User: A phenylalanine on a helix marks the site my nanobody is modelled against, on the arsenical resistance operon repressor from Megamonas.

Target: MEKIIYIKIFKALSDETRLNILQEIAIHEEICVCKLMEKFTIAQSKLSYHLKLLLEASLINVKSKGKWNFYSINMETLQNVLSENMIKTLFDK

Starting nanobody: EVQLVESGGGLVQPGGSLTLSCAASGFTFSDYGMAWYRQAPGKKRELVAGILFRDIPLYMDSVKGRFTISRDNAKNSVYLQMNSLRAEDTAVYYCAAIRYSEDGEIDYWGQGTLVTVSS

The predicted pose of the binder on its target:
Amino acid sequence: MEKIIYIKIFKALSDETRLNILQEIAIHEEICVCKLMEKFTIAQSKLSYHLKLLLEASLINVKSKGKWNFYSINMETLQNVLSENMIKTLFDK
Amino acid sequence: EVQLVESGGGLVQPGGSLTLSCAASGFTFSDYGMAWYRQAPGKKRELVAGILFRDIPLYMDSVKGRFTISRDNAKNSVYLQMNSLRAEDTAVYYCAAIRYSEDGEIDYWGQGTLVTVSS
Repeated sequence: MEKIIYIKIFKALSDETRLNILQEIAIHEEICVCKLMEKFTIAQSKLSYHLKLLLEASLINVKSKGKWNFYSINMETLQNVLSENMIKTLFDK
Repeated sequence: EVQLVESGGGLVQPGGSLTLSCAASGFTFSDYGMAWYRQAPGKKRELVAGILFRDIPLYMDSVKGRFTISRDNAKNSVYLQMNSLRAEDTAVYYCAAIRYSEDGEIDYWGQGTLVTVSS
């Protein structure tokens, strides 16, 4: 894993809203951006910015299906930087 | 008036141990994530370990199992226990603070403390 990715991961996980978005993605295996917009009461541009930071940190994956983007957890990245117990702690509320 | 002051660096033999300390002042310590970065000569500064939201430690792969990050909010301090030190760990180590905010930029840096691992 490249060393720059650790910096991006730390920064991406240093925001409460971004962590809550990551947790919501984790619950669903795969979730459409439309459902994320329904769940979070923030501006669409702010949601997009948070998703961009999570993508750049390789914490999530994106797949386009029609006009919608679908997001899922990148467990490989998490397993490289956190123990299994810490991943569980990260996703507990 | 914000200050991050590192201490505990020095010269140590391979396999040895050091404890780095970082004392913080001038901000509400509990509102910030804390991290240790390092920079070896001719290299880019890299994250070594961080304490995330809910006190979750994050470690870069090469230090997992050897280094332990911790914080003491009552003393406004963060620590890095470094065990089984290797020559590759030689670097200036920096304390860093990042406010829990959406842009994720480092708000404050310390001046650094030198760790040299050599026979």

Numbering is sequential along each chain, with no antibody scheme. Taking the best design so far as the parent sequence, what would you expect from G104L?

Expert: Expect roughly unchanged binding. All structures and binding effects here are computed, not measured. In the binder's CDR3, Gly104 only grazes target Lys11 and Arg18, while leucine rests against Lys11 and that phenylalanine, Phe10. Binder Ala35 and Leu47 lose contacts along the same helix, which may offset the gain. The parent sequence stays.

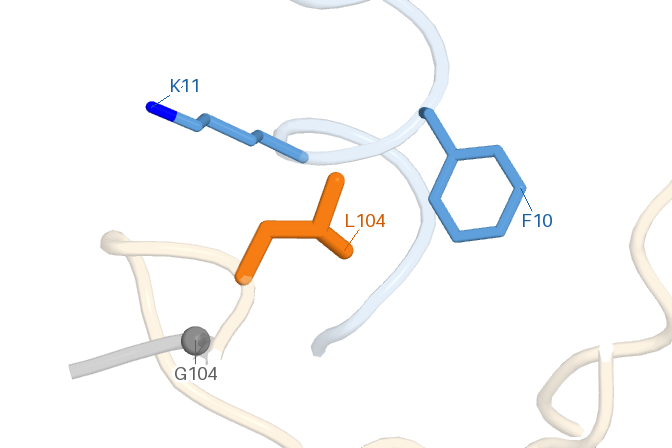
G104L beside target Phe10 and Lys11, with the old side chain gray, the new one orange and target residues blue. The close-ups each come from a single predicted structure, whose polar contacts are dashed; the text follows the consensus of the predictions, so the two can differ.

User: Could you check whether L58N gives the target a stronger partner?

Expert: No, a weaker one is predicted. Leu58 in the binder's CDR2 lies against target Ile9 and Val81, and the asparagine variant cannot be placed reliably. A polar amide probably suits this greasy patch poorly, so leucine stays.

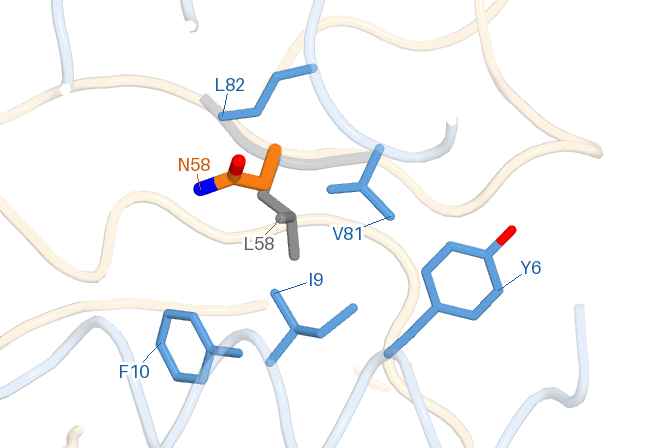
L58N overlaid on the earlier pose, near target Tyr6, Ile9, Phe10, Val81 and Leu82.

User: Would the G50W/L52Y variant outcompete the parent sequence?

Expert: No, it is predicted to lose. In the binder's CDR2, Gly50 brushes target Phe10, and Leu52 sits against Phe10 and Leu13. With both enlarged, no dependable binding arrangement emerges. Crowding around Phe10 is plausible, though neither mutation can be blamed alone. Both are dropped.

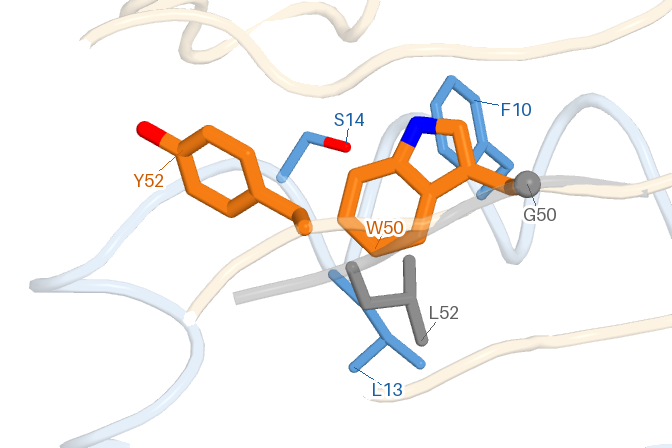
G50W/L52Y overlaid on the earlier pose, near target Phe10, Leu13 and Ser14.

User: Tell me whether L52F/F53Y leaves binding better or worse.

Expert: Neither; predicted binding is about equal. Binder Phe52 keeps leucine's contacts with target Phe10 and Leu13, so a nonpolar ring appears to fit. Binder Phe53 touches target Glu16 and Leu19, while tyrosine retains only Leu19. The pair is not adopted.

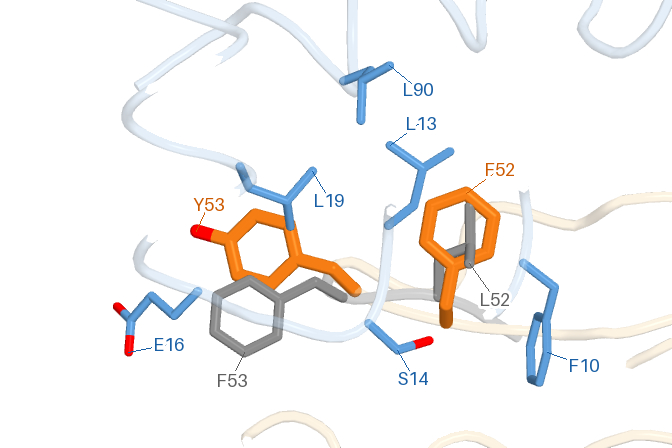
L52F/F53Y with target Phe10, Leu13, Glu16 and Leu19.

User: What would you expect if G104D were applied?

Expert: Expect much the same binding. Binder Asp104 leans on target Lys11 and hydrogen-bonds to it through its own backbone, while binder Glu46 and Leu47 lose some packing. Neither leucine nor aspartate improves on glycine, which stays.

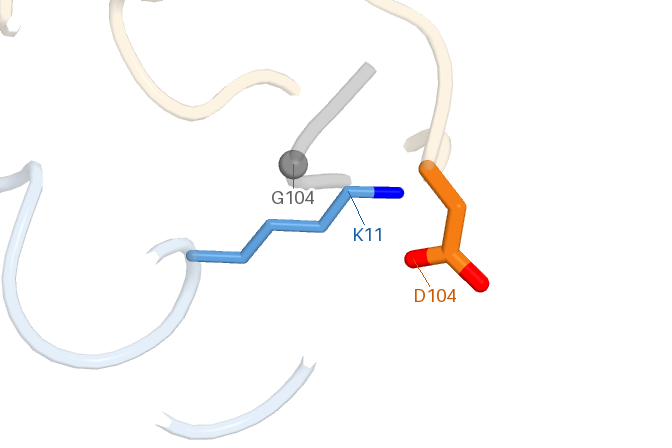
G104D beside target Lys11.

User: Does D103Y give the target a stronger partner than the parent sequence?

Expert: Yes, a stronger partner is predicted, and it becomes the parent sequence. In the binder's CDR3, Asp103 skims target Tyr49, and tyrosine only skims target Lys46, so direct contacts do not explain the gain. Elsewhere, binder Met60 and Tyr100 now meet target Lys3 and Lys11 respectively, while binder Leu47 leaves target Phe10.

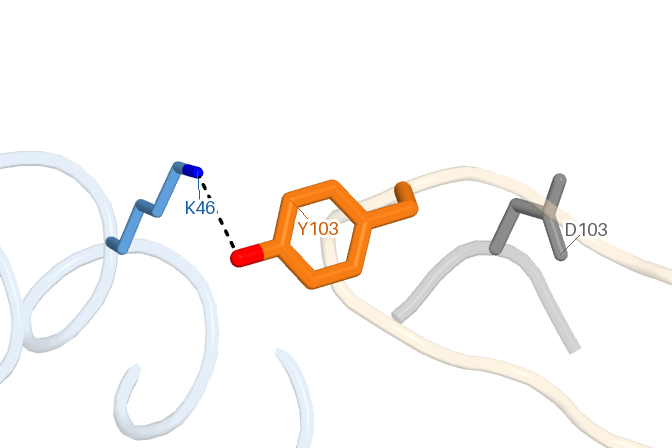
D103Y beside target Lys46.

User: Would S101Y outcompete this new parent sequence?

Expert: No, it is predicted to lose by a wide margin. Ser101 in the binder's CDR3 hydrogen-bonds through its backbone to target Tyr49, and the variant has no convincing placement. That bond needs no serine hydroxyl, so the bulky ring may instead disturb how the loop sits. Serine stays.

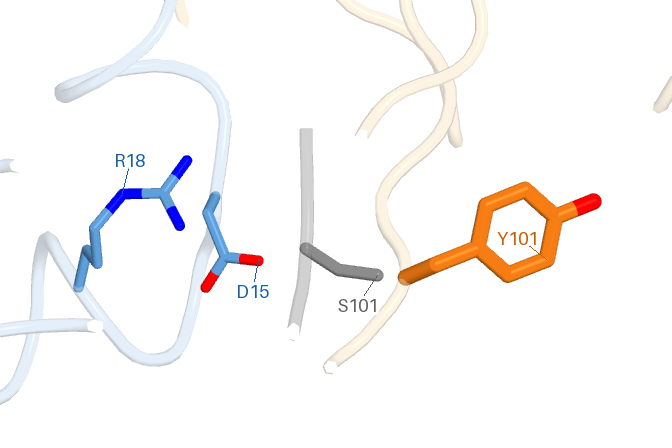
S101Y with target Asp15 and Arg18.

User: Tell me whether R54S binds better or worse.

Expert: Worse, by prediction. Arg54 in the binder's CDR2 lies along target Leu19 and hydrogen-bonds to Gln23 and the backbone of Leu90 and Asp92. Serine makes no lasting contact, probably because it is too short to span those partners. Arginine stays.

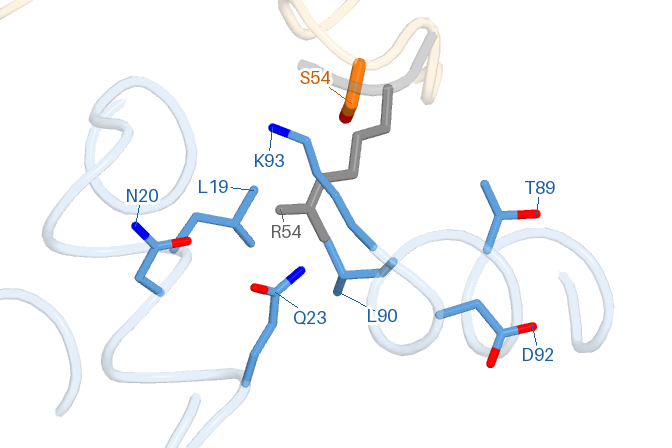
R54S with target Leu19, Gln23, Leu90 and Asp92.

User: What would you expect from G50L?

Expert: Expect much weaker binding. Binder Gly50 lies just within reach of target Phe10, and leucine leaves the complex without a trustworthy arrangement. This mutation isolates position 50 and suggests that glycine's lack of a side chain leaves room for the target's ring. Glycine stays.

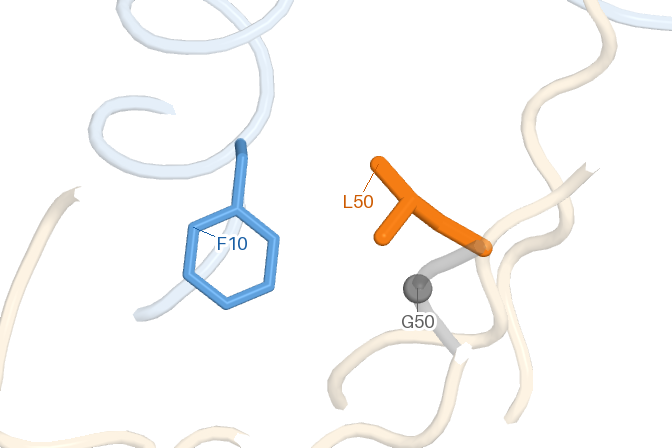
G50L beside target Phe10.

User: Could you check whether F53P/I106V makes a stronger partner?

Expert: Yes, it is predicted to be stronger, and both mutations join the parent sequence. Binder Phe53 by now touches target Ser14, Asp15, Glu16 and Leu19, and proline keeps all but Glu16. In the binder's CDR1, Asp31 and Gly33 gain backbone-to-backbone hydrogen bonds with target Glu16 and Ser14 respectively. The compact proline may let CDR1 approach. Binder position 106 in CDR3 has no stable target contact before or after, but could act indirectly, so the credit belongs to the pair.

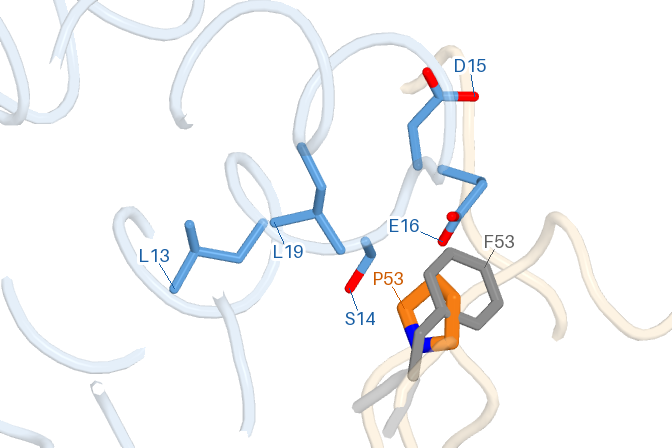
F53P with target Ser14, Asp15, Glu16 and Leu19.

User: Would the Y100G variant outcompete the parent sequence?

Expert: Plausibly not; they are evenly matched in the predictions. Binder Tyr100 hydrogen-bonds to target Tyr49 through its backbone, and glycine does the same, which may be why the ring is dispensable here. The parent sequence keeps tyrosine.

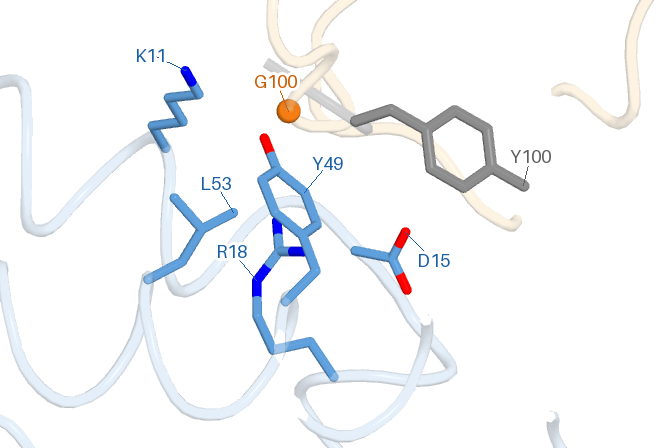
Y100G with target Lys11, Tyr49 and Leu53.

User: Does I56K/Y103N leave binding better or worse?

Expert: Far worse, as computed, with no reliable placement. Ile56 in the binder's CDR2 nestles against target Met86, Thr89 and Leu90, whereas binder Tyr103 only grazes target Lys52. A charge in that largely nonpolar patch is a plausible cause, but the mutations are not separated. Both are dropped.

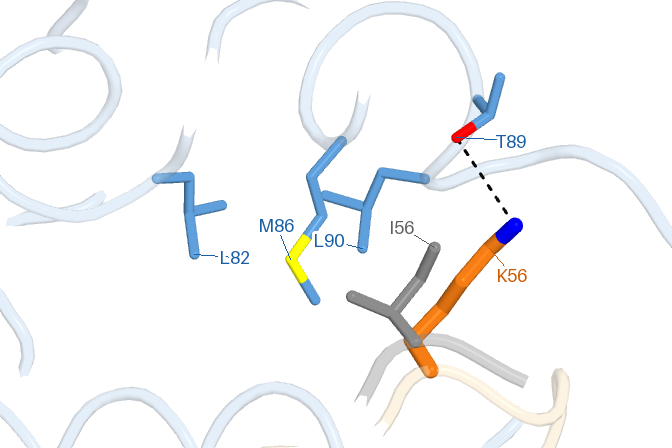
I56K with target Leu82, Met86, Thr89 and Leu90.

User: What would you expect if the binder carried L58Y?

Expert: Expect much weaker binding. Binder Leu58 now rests against target Tyr6 and Phe10, and the variant finds no convincing fit. With asparagine also unfavorable, the position seems to need a nonpolar side chain of moderate size. Leucine stays.

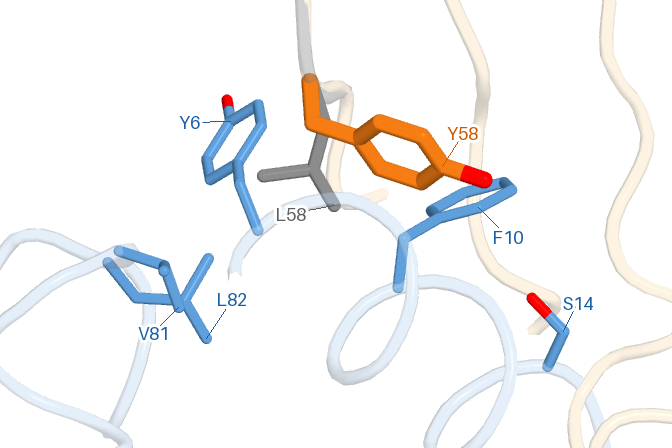
L58Y overlaid on the earlier pose, near target Tyr6, Phe10, Val81 and Leu82.

User: Does S101L give the target a stronger partner?

Expert: No, an equivalent one is predicted, so serine stays. Binder Ser101 now only brushes target Tyr49, and leucine lightly touches Arg18, Tyr49 and His50. Serine is evidently replaceable, and tyrosine's trouble may be its larger, rigid ring, although that variant has a different parent sequence.

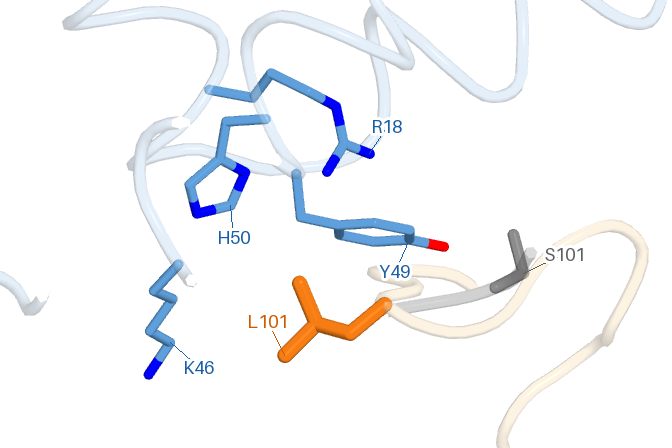
S101L with target Arg18, Lys46, Tyr49 and His50.

User: Would R54L outcompete the parent sequence?

Expert: No, it is predicted to lose heavily. Binder Arg54 now forms a salt bridge with target Glu16, lies against Leu19 and Leu90, and hydrogen-bonds to Asn20, Gln23 and the Leu90 backbone. The leucine variant cannot be positioned with confidence. Together with R54S, this suggests that both reach and a charged, hydrogen-donating tip matter. Arginine stays.

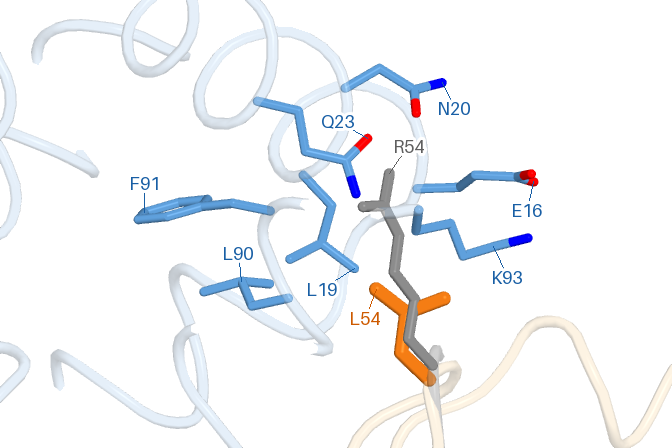
R54L with target Glu16, Leu19, Asn20, Gln23 and Leu90.

User: Tell me whether I98P leaves binding better or worse.

Expert: Far better in the predictions, and it becomes the parent sequence. Ile98 in the binder's CDR3 touches target Phe10, Lys11 and Ser14, while proline keeps only Lys11. Binder Tyr32, Leu47 and Tyr100 gain packing against target Asp15, Tyr6 and Tyr49 respectively, and binder Arg99 loses its salt bridge to Asp15. These exchanges hardly explain so large a gain. Proline restricts the backbone and may hold the loop in a suitable shape.

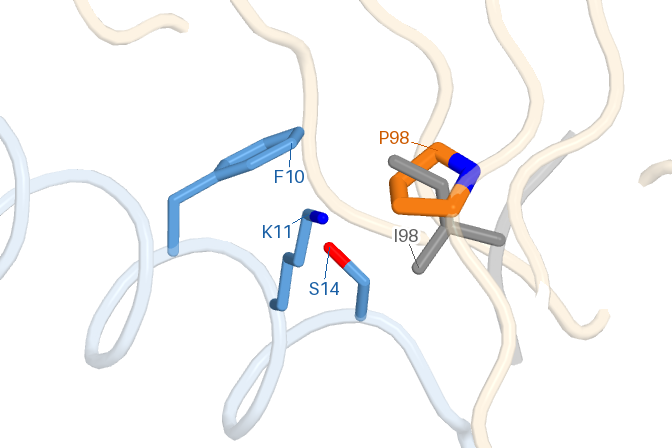
I98P with target Phe10, Lys11 and Ser14.

User: What would you expect from Y32S?

Expert: Expect roughly unchanged binding. Tyr32 in the binder's CDR1 leans on target Asp15, while serine merely skims Ser14, and binder Pro57 picks up target Met86. The ring's contact appears to add little, and the parent sequence stays.

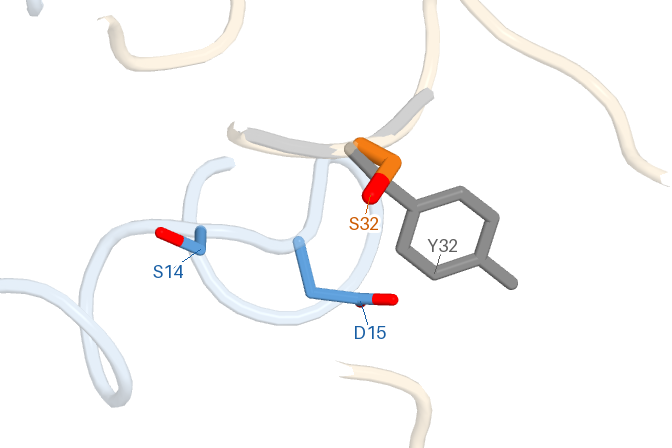
Y32S with target Ser14 and Asp15.

User: Which design comes out best overall?

Expert: The one carrying F53P/I98P/D103Y/I106V. It is predicted to bind far better than the starting nanobody, with a confidently modelled interface.

Its sequence: EVQLVESGGGLVQPGGSLTLSCAASGFTFSDYGMAWYRQAPGKKRELVAGILPRDIPLYMDSVKGRFTISRDNAKNSVYLQMNSLRAEDTAVYYCAAPRYSEYGEVDYWGQGTLVTVSS

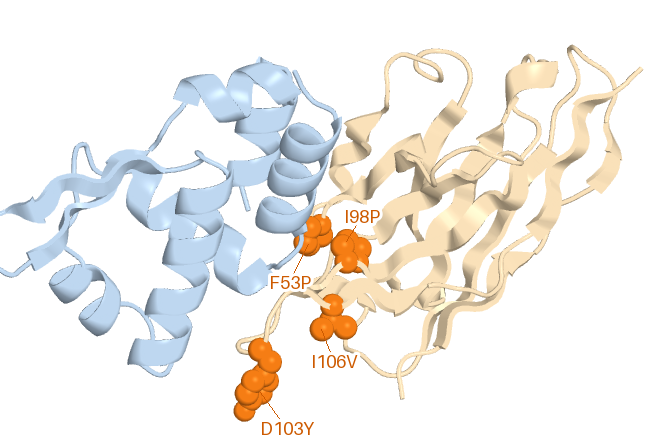
The final complex, with the target pale blue, the binder pale orange and side chains that differ from the start as orange spheres.

User: What does this target want from a binder?

Expert: The predictions favor a nonpolar CDR2 surface fitted around target Phe10 and its neighbors. On the binder, that means glycine at 50 to leave room, leucine or perhaps phenylalanine at 52, leucine at 58, and isoleucine at 56 against target Met86 and Leu90. Binder position 54 favors arginine, whose long side chain reaches target Glu16, Asn20 and Gln23.

Around this core, binder Ala35, Leu47 and Met60 cover the helix bearing target Phe10. Acidic binder residues meet its lysines, Glu46 pairing with target Lys3, and Glu105 and Asp107 with Lys11, though no variant tests these positions.

The predictions also favor binder proline at 98, tyrosine at 103, and proline at 53 together with valine at 106, perhaps through loop shape, since none adds direct packing. Binder positions 32, 100 and 104 tolerate the substitutions tried. Avoid bulk at 50, asparagine or tyrosine at 58, short or nonpolar replacements at 54, tyrosine at 101 and, less certainly, a charge at 56.